Interviewer: The target is a DUF2750 domain-containing protein from an unclassified Acinetobacter.

Target sequence: MSDFIVTEQQIKAILALDGESRYRHFIKEVVGKDEIWVLGTEDSWHLVGDENEDELLPIWPAKEYVQLYADSRNILDAKPFSVSLEDFMLKHVEGLLDDNLGIAVFMTPDGAGTTPSLKQFVGDI

Starting minibinder: MRDREEYELSPYARRVLRRYARELFEAGMLNDESVLAYFEERAENAPDPREREAAEILVEWQKAKIERWEREGYYSRFYRRR

The two are predicted to dock like this:
């Protein structure tokens, strides 16, 4: 009971943080849990675009945030998926580089997020 | 399915892995063969014996990861939004 209530209150509090604070929370949680969450299917992952030209892989620290994002955007053909941080660092970063993709860290339901370079992100892990 | 304990990295080994990943990324060497070769070199040559022990574990972890990806055929494919 109390854990459920605290988790819901924590989610609301985290989503209300500014982008820098959400980014730091993302790093702490991902390093501690050893997992990163994305939105997609077994064979392909959802991307977003910035208004200029770069495509970005949105990533989140927990399943609940991915589901909230998907619900808010009415995305029905994708679901939350987790990958280990080690697989992300050693395999998926390589794939992002090969496809010339960036990352969007901790996008909120209203579309706010942080877009560090892959170099900055890898350095912060 | 393999035993979870055989594939679970200690907190120290995870920190070592993440440091190596950063170094490999900065060198442009994030590919399976280069990662494995780097872990093997560290297992043999790192001056700290604790790091060498961790690197030995990472060699086996990386070999298992390569086999898993080959066996399962899994690729991260990214949809273009358009």
């Amino acid at each position: 009971m109390s854990d459920f209530i605290v988790t819901e209150q924590q989610i609301k509090a985290i989503l209300a943080l500014d982008g820098e604070s959400r980014y730091r929370h993302f790093i702490k949680e991902v390093v501690g849990k050893d997992e990163i969450w994305v939105l997609g299917t077994e064979d392909s992952w959802h991307l977003v675009g910035d208004e200029n030209e770069d495509e970005l892989l949105p990533i989140w620290p927990a399943k609940e945030y991915v589901q909230l994002y998907a619900d808010s955007r009415n995305i029905l053909d994708a679901k939350p998926f987790s990958v280990s941080l080690e697989d992300f660092m050693l395999k998926h970063v390589e794939g992002l580089l090969d496809d010339n993709l960036g990352i969007a860290v901790f996008m909120t339901p209203d579309g706010a997020g942080t877009t560090p370079s892959l170099k900055q992100f890898v350095g912060d892990i | 399915m393999r035993d979870r304990e055989e594939y679970e990295l200690s907190p120290y080994a995870r920190r070592v892995l993440r440091r190596y990943a950063r170094e490999l990324f900065e060198a442009g060497m994030l590919n399976d063969e280069s990662v494995l070769a780097y872990f093997e070199e560290r297992a043999e040559n790192a001056p700290d014996p604790r790091e060498r022990e961790a690197a030995e574990i990472l060699v086996e972890w990386q070999k298992a990861k390569i086999e898993r990806w080959e066996r399962e055929g899994y690729y991260s494919r990214f949809y273009r939004r358009r």

Every structure and outcome here is a computer prediction, with no laboratory measurement behind it.

What does the first round's swap, p.Arg18Ala, do to the binder?

Designer: Computed binding goes down sharply. Arg18, on the binder's second helix, forms salt bridges with target Asp34 and Glu86, hydrogen-bonds to the Val31 backbone and rests against Leu85 and Ile125. With alanine, the model finds no reliable placement for the binder, probably because a methyl group has neither the reach nor the charge for that job.

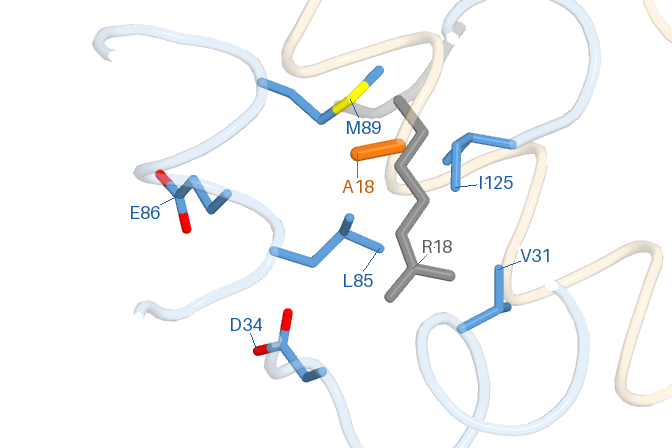
The p.Arg18Ala swap near target Val31, Asp34, Leu85, Glu86, Met89 and Ile125, with the old side chain gray, the new one orange and target residues blue. Here and below, any dashes link polar atoms that lie close in one sampled model; the text counts only contacts that most of the models share.

Interviewer: What about p.Glu26Asp, on the same helix?

Designer: It is predicted to bind more tightly and becomes the current lead. Glu26 has no lasting contact with the target, whereas Asp26 forms a salt bridge with target Lys119. The charge is the same, so the shorter side chain presumably positions it better. The gain comes despite binder Arg14 losing its bridge to target Asp34.

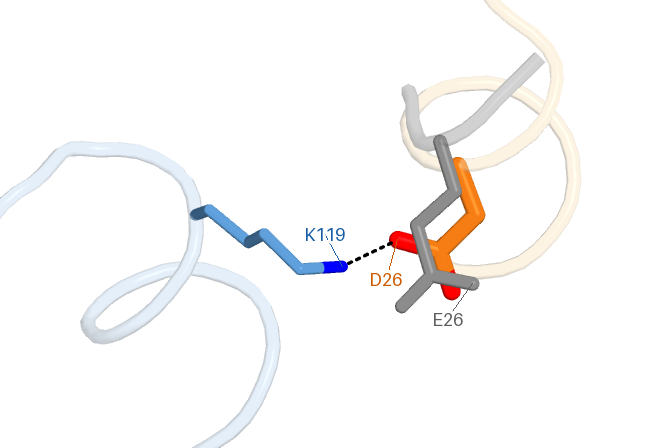
The p.Glu26Asp swap beside target Lys119.

Interviewer: How does p.Leu17Ile fare?

Designer: It is far less likely to bind, by the model. Leu17, also on the second helix, lies against target Glu86 and Leu90, and the isoleucine variant yields no trustworthy complex. Both residues are hydrophobic and equal in size, so isoleucine's branching next to the backbone may be what fits poorly.

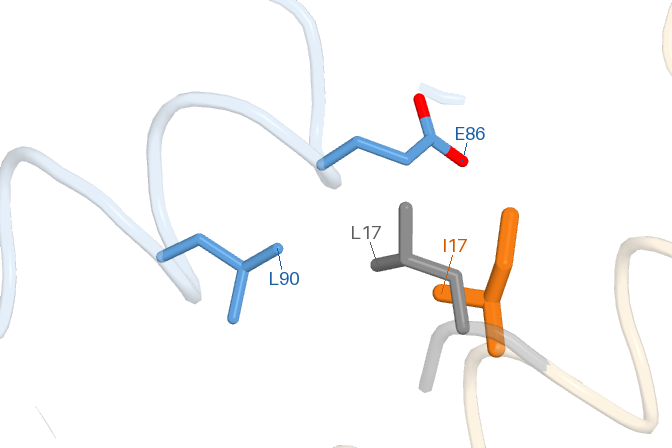
The p.Leu17Ile variant laid onto the earlier pose, with target Glu86 and Leu90.

Interviewer: And p.Asp26Arg?

Designer: It is predicted to bind more weakly, so Asp26 stays. The salt bridge to target Lys119 disappears and arginine finds no stable partner, as one might expect of a positive charge near a lysine. Elsewhere, binder Arg18 picks up target Met89, while binder Leu30 leaves target Leu90.

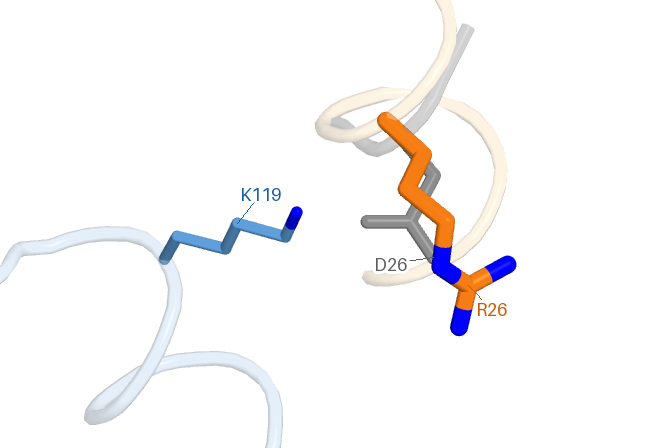
The p.Asp26Arg swap with target Lys119.

Interviewer: What happens with p.Phe39Val, on the third helix?

Designer: Computed binding goes down. Phe39 only grazes target Leu90, and valine makes no consistent contact. The second helix also changes its grip: Arg18 trades target Asp34 and Ile125 for Met89, Arg22 gains a hydrogen bond to the Ile125 backbone, and Ala21 loses Met89. That suggests the ring helps support the surrounding binder structure.

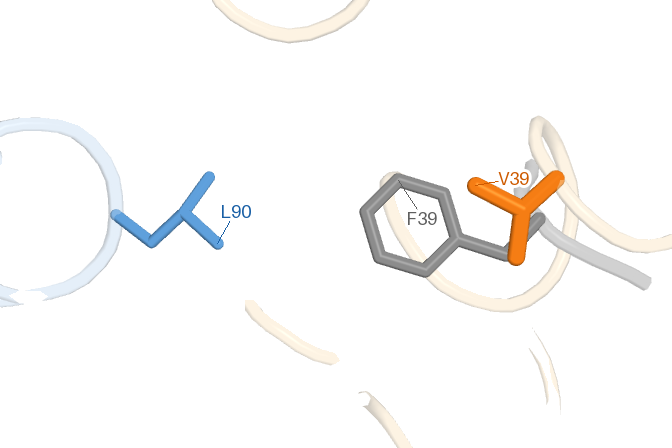
The p.Phe39Val swap near target Leu90.

Interviewer: On the fourth helix, what comes of p.Trp69Phe?

Designer: It is predicted to be beneficial, and this design takes over as the current lead. Trp69 leans on target Lys91, while Phe69 touches both Lys91 and Asp87. The smaller ring may let the helix settle more closely, since binder Lys65 now hydrogen-bonds to the target's Leu90 backbone. Binder Arg14 also gains a salt bridge with target Glu86, and binder Leu30 moves from target Leu90 to Glu94.

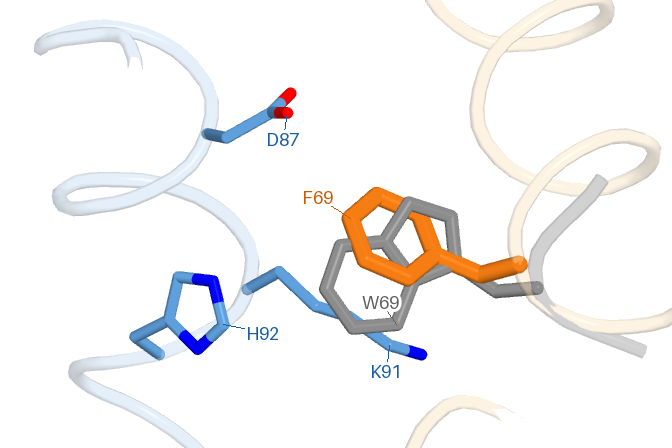
The p.Trp69Phe swap with target Asp87, Lys91 and His92.

Interviewer: What does the model make of p.Phe39Trp?

Designer: It is predicted to bind far more weakly. In the current lead, Phe39 sits against target Leu90, but with tryptophan the binder has no dependable docked position. The double ring may be too bulky. Given the valine result, this site seems to want something close to phenylalanine's size.

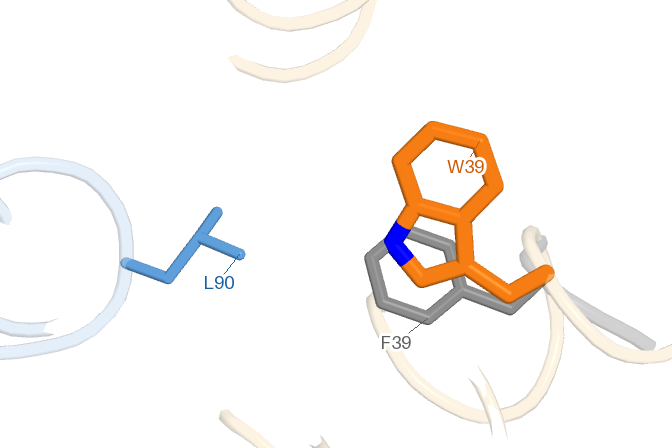
The p.Phe39Trp variant laid onto the earlier pose, with target Leu90.

Interviewer: And p.Arg68Tyr, on the fourth helix?

Designer: That is predicted to be strongly deleterious. Arg68 forms a salt bridge with target Asp87, and neutral tyrosine holds on to nothing there. Binder Val35, Phe69 and Tyr74 also lose contacts with target Leu90, Asp87 and Lys91, respectively. Binder Tyr79 gains contacts with target Trp45, His92 and Leu101, but these apparently cannot replace a charge pair that steadies the region.

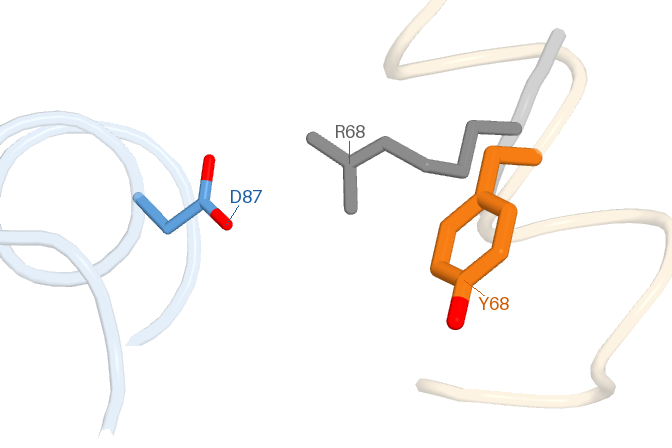
The p.Arg68Tyr swap near target Asp87.

Interviewer: What about p.Tyr79Arg, in the binder's C-terminal tail?

Designer: It is more likely to bind, by the model, and is now the current lead. Tyr79 only brushes target Ser44 and Trp45, whereas Arg79 forms a salt bridge with target Asp99. The pose shifts too. Binder Arg77 gains a hydrogen bond to the target's Glu42 backbone and contact with Trp45. Binder Arg18 gives up target Asp34, Leu85 and Glu86, and hydrogen-bonds to the Ile125 backbone. The benefit may reflect both the new charge pair and this rearrangement.

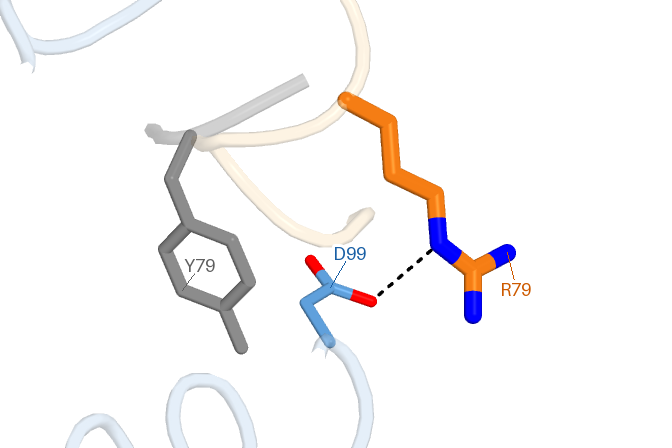
The p.Tyr79Arg swap with target Asp99, the old binder laid onto the new pose.

Interviewer: Back on the second helix, how does p.Ala21Val do?

Designer: Computed binding drops steeply. Alanine and valine both contact target Met89 and Leu90, so the partners alone don't explain it. The larger, branched side chain may crowd a tight spot. In keeping with that, binder Leu30 loses target Glu94, and binder Lys65 still touches target Leu90 but no longer hydrogen-bonds to its backbone.

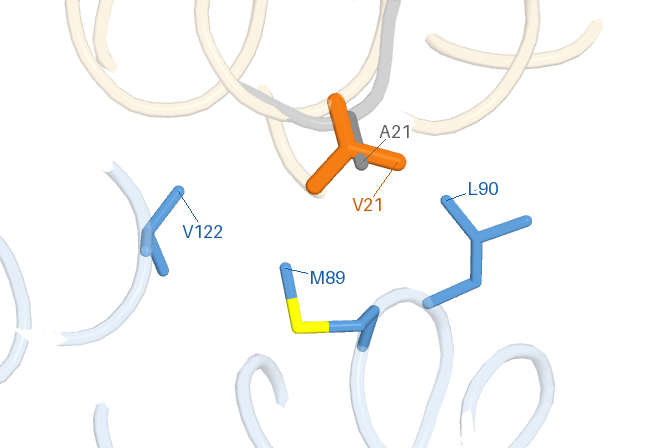
The p.Ala21Val swap with target Met89, Leu90 and Val122.

Interviewer: What is the effect of p.Asn31Asp, in the loop after that helix?

Designer: It is predicted to be neutral, so the current lead stands. Either residue only skims target Glu94, perhaps too lightly for the added negative charge to matter. Binder Arg18 loses its hydrogen bond to target Ile125 and binder Leu30 loses target Val93, at no clear cost.

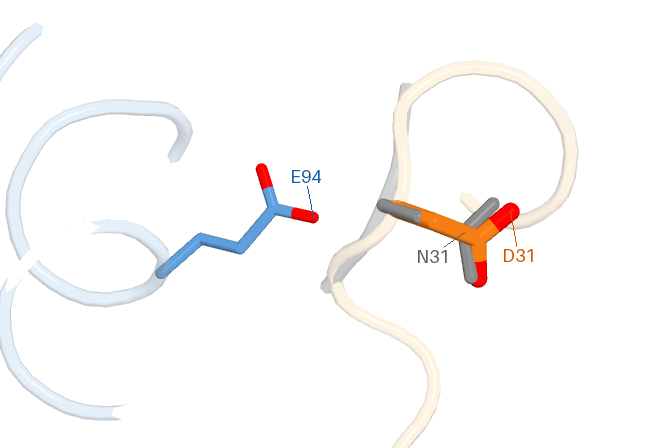
The p.Asn31Asp swap near target Glu94.

Interviewer: And p.Lys65Asn, on the fourth helix?

Designer: It is less likely to bind, by the model. Lys65 hydrogen-bonds to the backbone of target Leu90, while asparagine just grazes target Asp87 and is probably too short to take over. Binder Leu30 regains target Leu90, but the bond from binder Arg18 to target Ile125 goes.

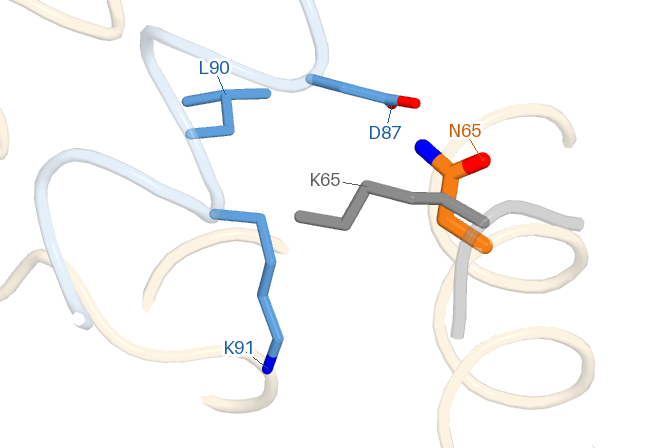
The p.Lys65Asn swap with target Asp87, Leu90 and Lys91.

Interviewer: How about p.Val35Thr, on the third helix?

Designer: Computed binding stays about level, and Val35 is kept. Threonine has much the same shape and rests on target Leu90 just as valine does, which suggests this spot can accept a hydroxyl. Binder Leu30 loses touch with target Glu94.

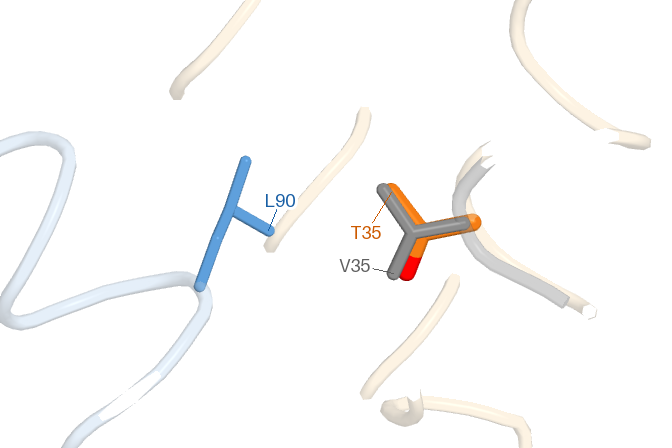
The p.Val35Thr swap against target Leu90.

Interviewer: What does p.Arg2Ile do?

Designer: It is predicted to be neutral and isn't carried forward. Position 2 lies in the binder's N-terminal loop, where neither the charged nor the hydrophobic side chain engages the target in a sustained way.

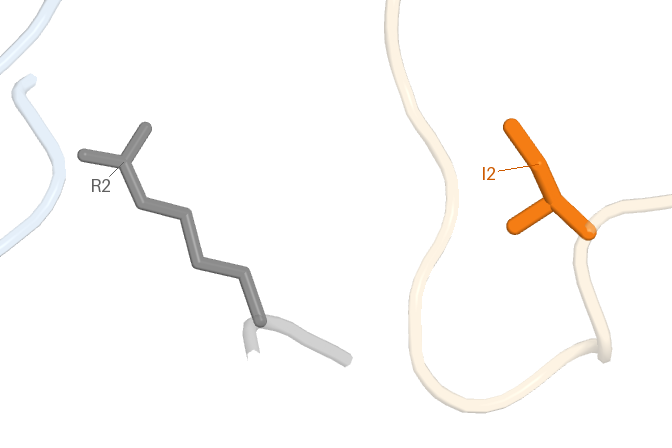
The p.Arg2Ile swap, the old binder laid onto the new pose, with no target residue near enough to draw.

Interviewer: And p.Phe25Thr, on the second helix?

Designer: It is predicted to bind more weakly. Phe25 covers a largely hydrophobic target patch of Val93, Leu97, Leu118, Lys119 and Val122. Small, polar threonine keeps only Val122, and the lost burial is the likely cost. Binder Arg18 swings from the target's Ile125 backbone to Val31, Asp34 and Leu85, and binder Arg77 loses its bond to target Glu42.

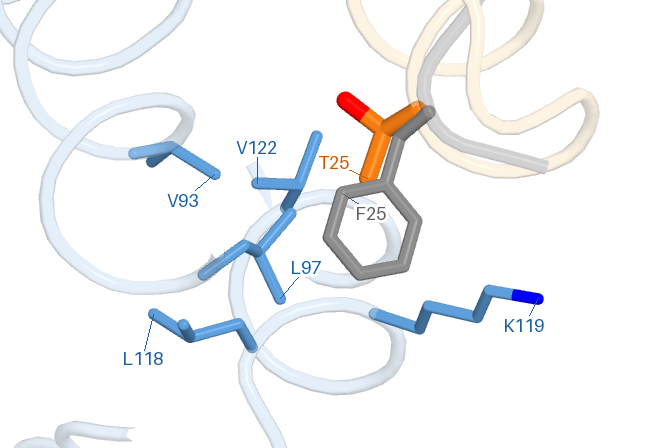
The p.Phe25Thr swap with target Val93, Leu97, Leu118, Lys119 and Val122.

Interviewer: What follows from p.Phe69Lys?

Designer: It is much less likely to bind, by the model. Lysine forms a salt bridge with target Glu94 but gives up the ring's contacts with Asp87 and Lys91. Binder Asp32 also loses its bridge to target Lys91, binder Val35 leaves target Leu90, and binder Arg18 releases target Ile125. Taken with the tryptophan comparison, a compact aromatic ring seems worth more here than a new charge pair.

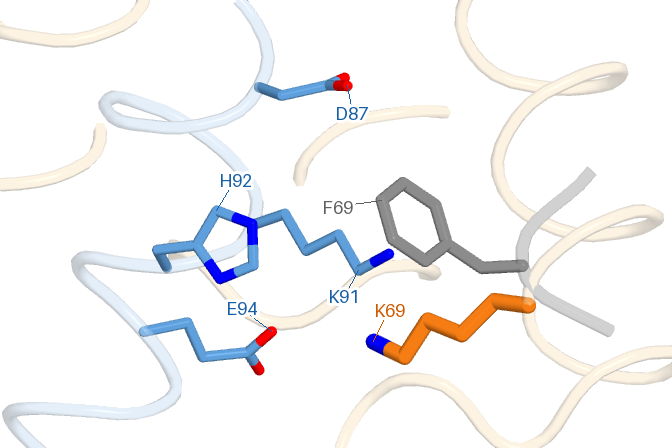
The p.Phe69Lys swap with target Asp87, Lys91, His92 and Glu94.

Interviewer: And p.Arg2Asp?

Designer: Computed binding is essentially unchanged, so Arg2 remains. Aspartate, like arginine, has no settled contact with the target. Reversing the charge seems to matter little this far from the interface.

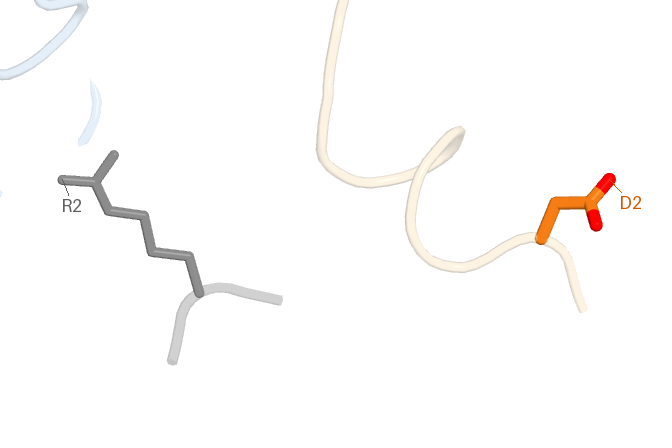
The p.Arg2Asp swap, the old binder laid onto the new pose, with no target residue in range to draw.

Interviewer: Which design comes out best overall?

Designer: The one carrying p.Glu26Asp, p.Trp69Phe and p.Tyr79Arg. It is far more likely to bind than the starting design, by the model, and its interface is predicted with confidence.

Final sequence: MRDREEYELSPYARRVLRRYARELFDAGMLNDESVLAYFEERAENAPDPREREAAEILVEWQKAKIERFEREGYYSRFRRRR

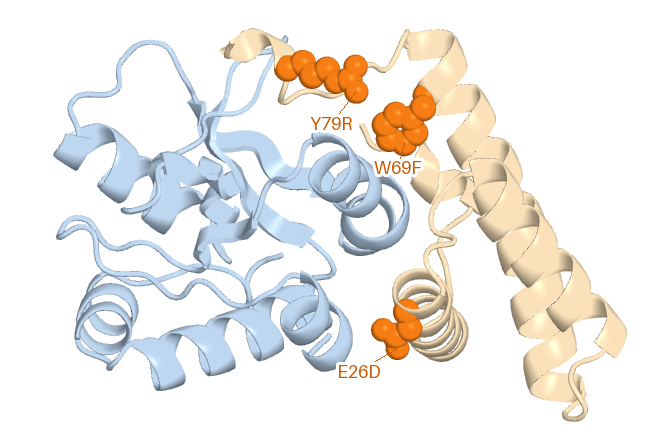
The whole final complex, with the target pale blue, the binder pale orange and the side chains that differ from the start as orange spheres.

Interviewer: So what does this target want from a binder?

Designer: The predictions favor closely fitted hydrophobic residues around target Met89 and Leu90: leucine at binder position 17, tiny alanine at 21 and phenylalanine at 39, with valine or threonine at 35. They also favor phenylalanine at 25, for the patch around target Val93, Leu97 and Val122, and at 69, against target Asp87 and Lys91. In the tail, binder Phe78 nestles among target Trp45, Leu47, Leu57, Leu96 and Leu101, though no swap tests it.

Around this packing, they favor matched charges, with binder Asp26 facing target Lys119, Arg68 facing Asp87 and Arg79 facing Asp99. Long, basic side chains at binder positions 18 and 65 reach the target backbone at Ile125 and Leu90. Binder positions 2 and 31 tolerate the swaps tried.

The predictions argue against branching near the backbone at binder positions 17 and 21, a much larger or smaller residue at 39, shrinking 18, 25 or 65, removing the charge at 68, and placing a positive charge at 26 or 69.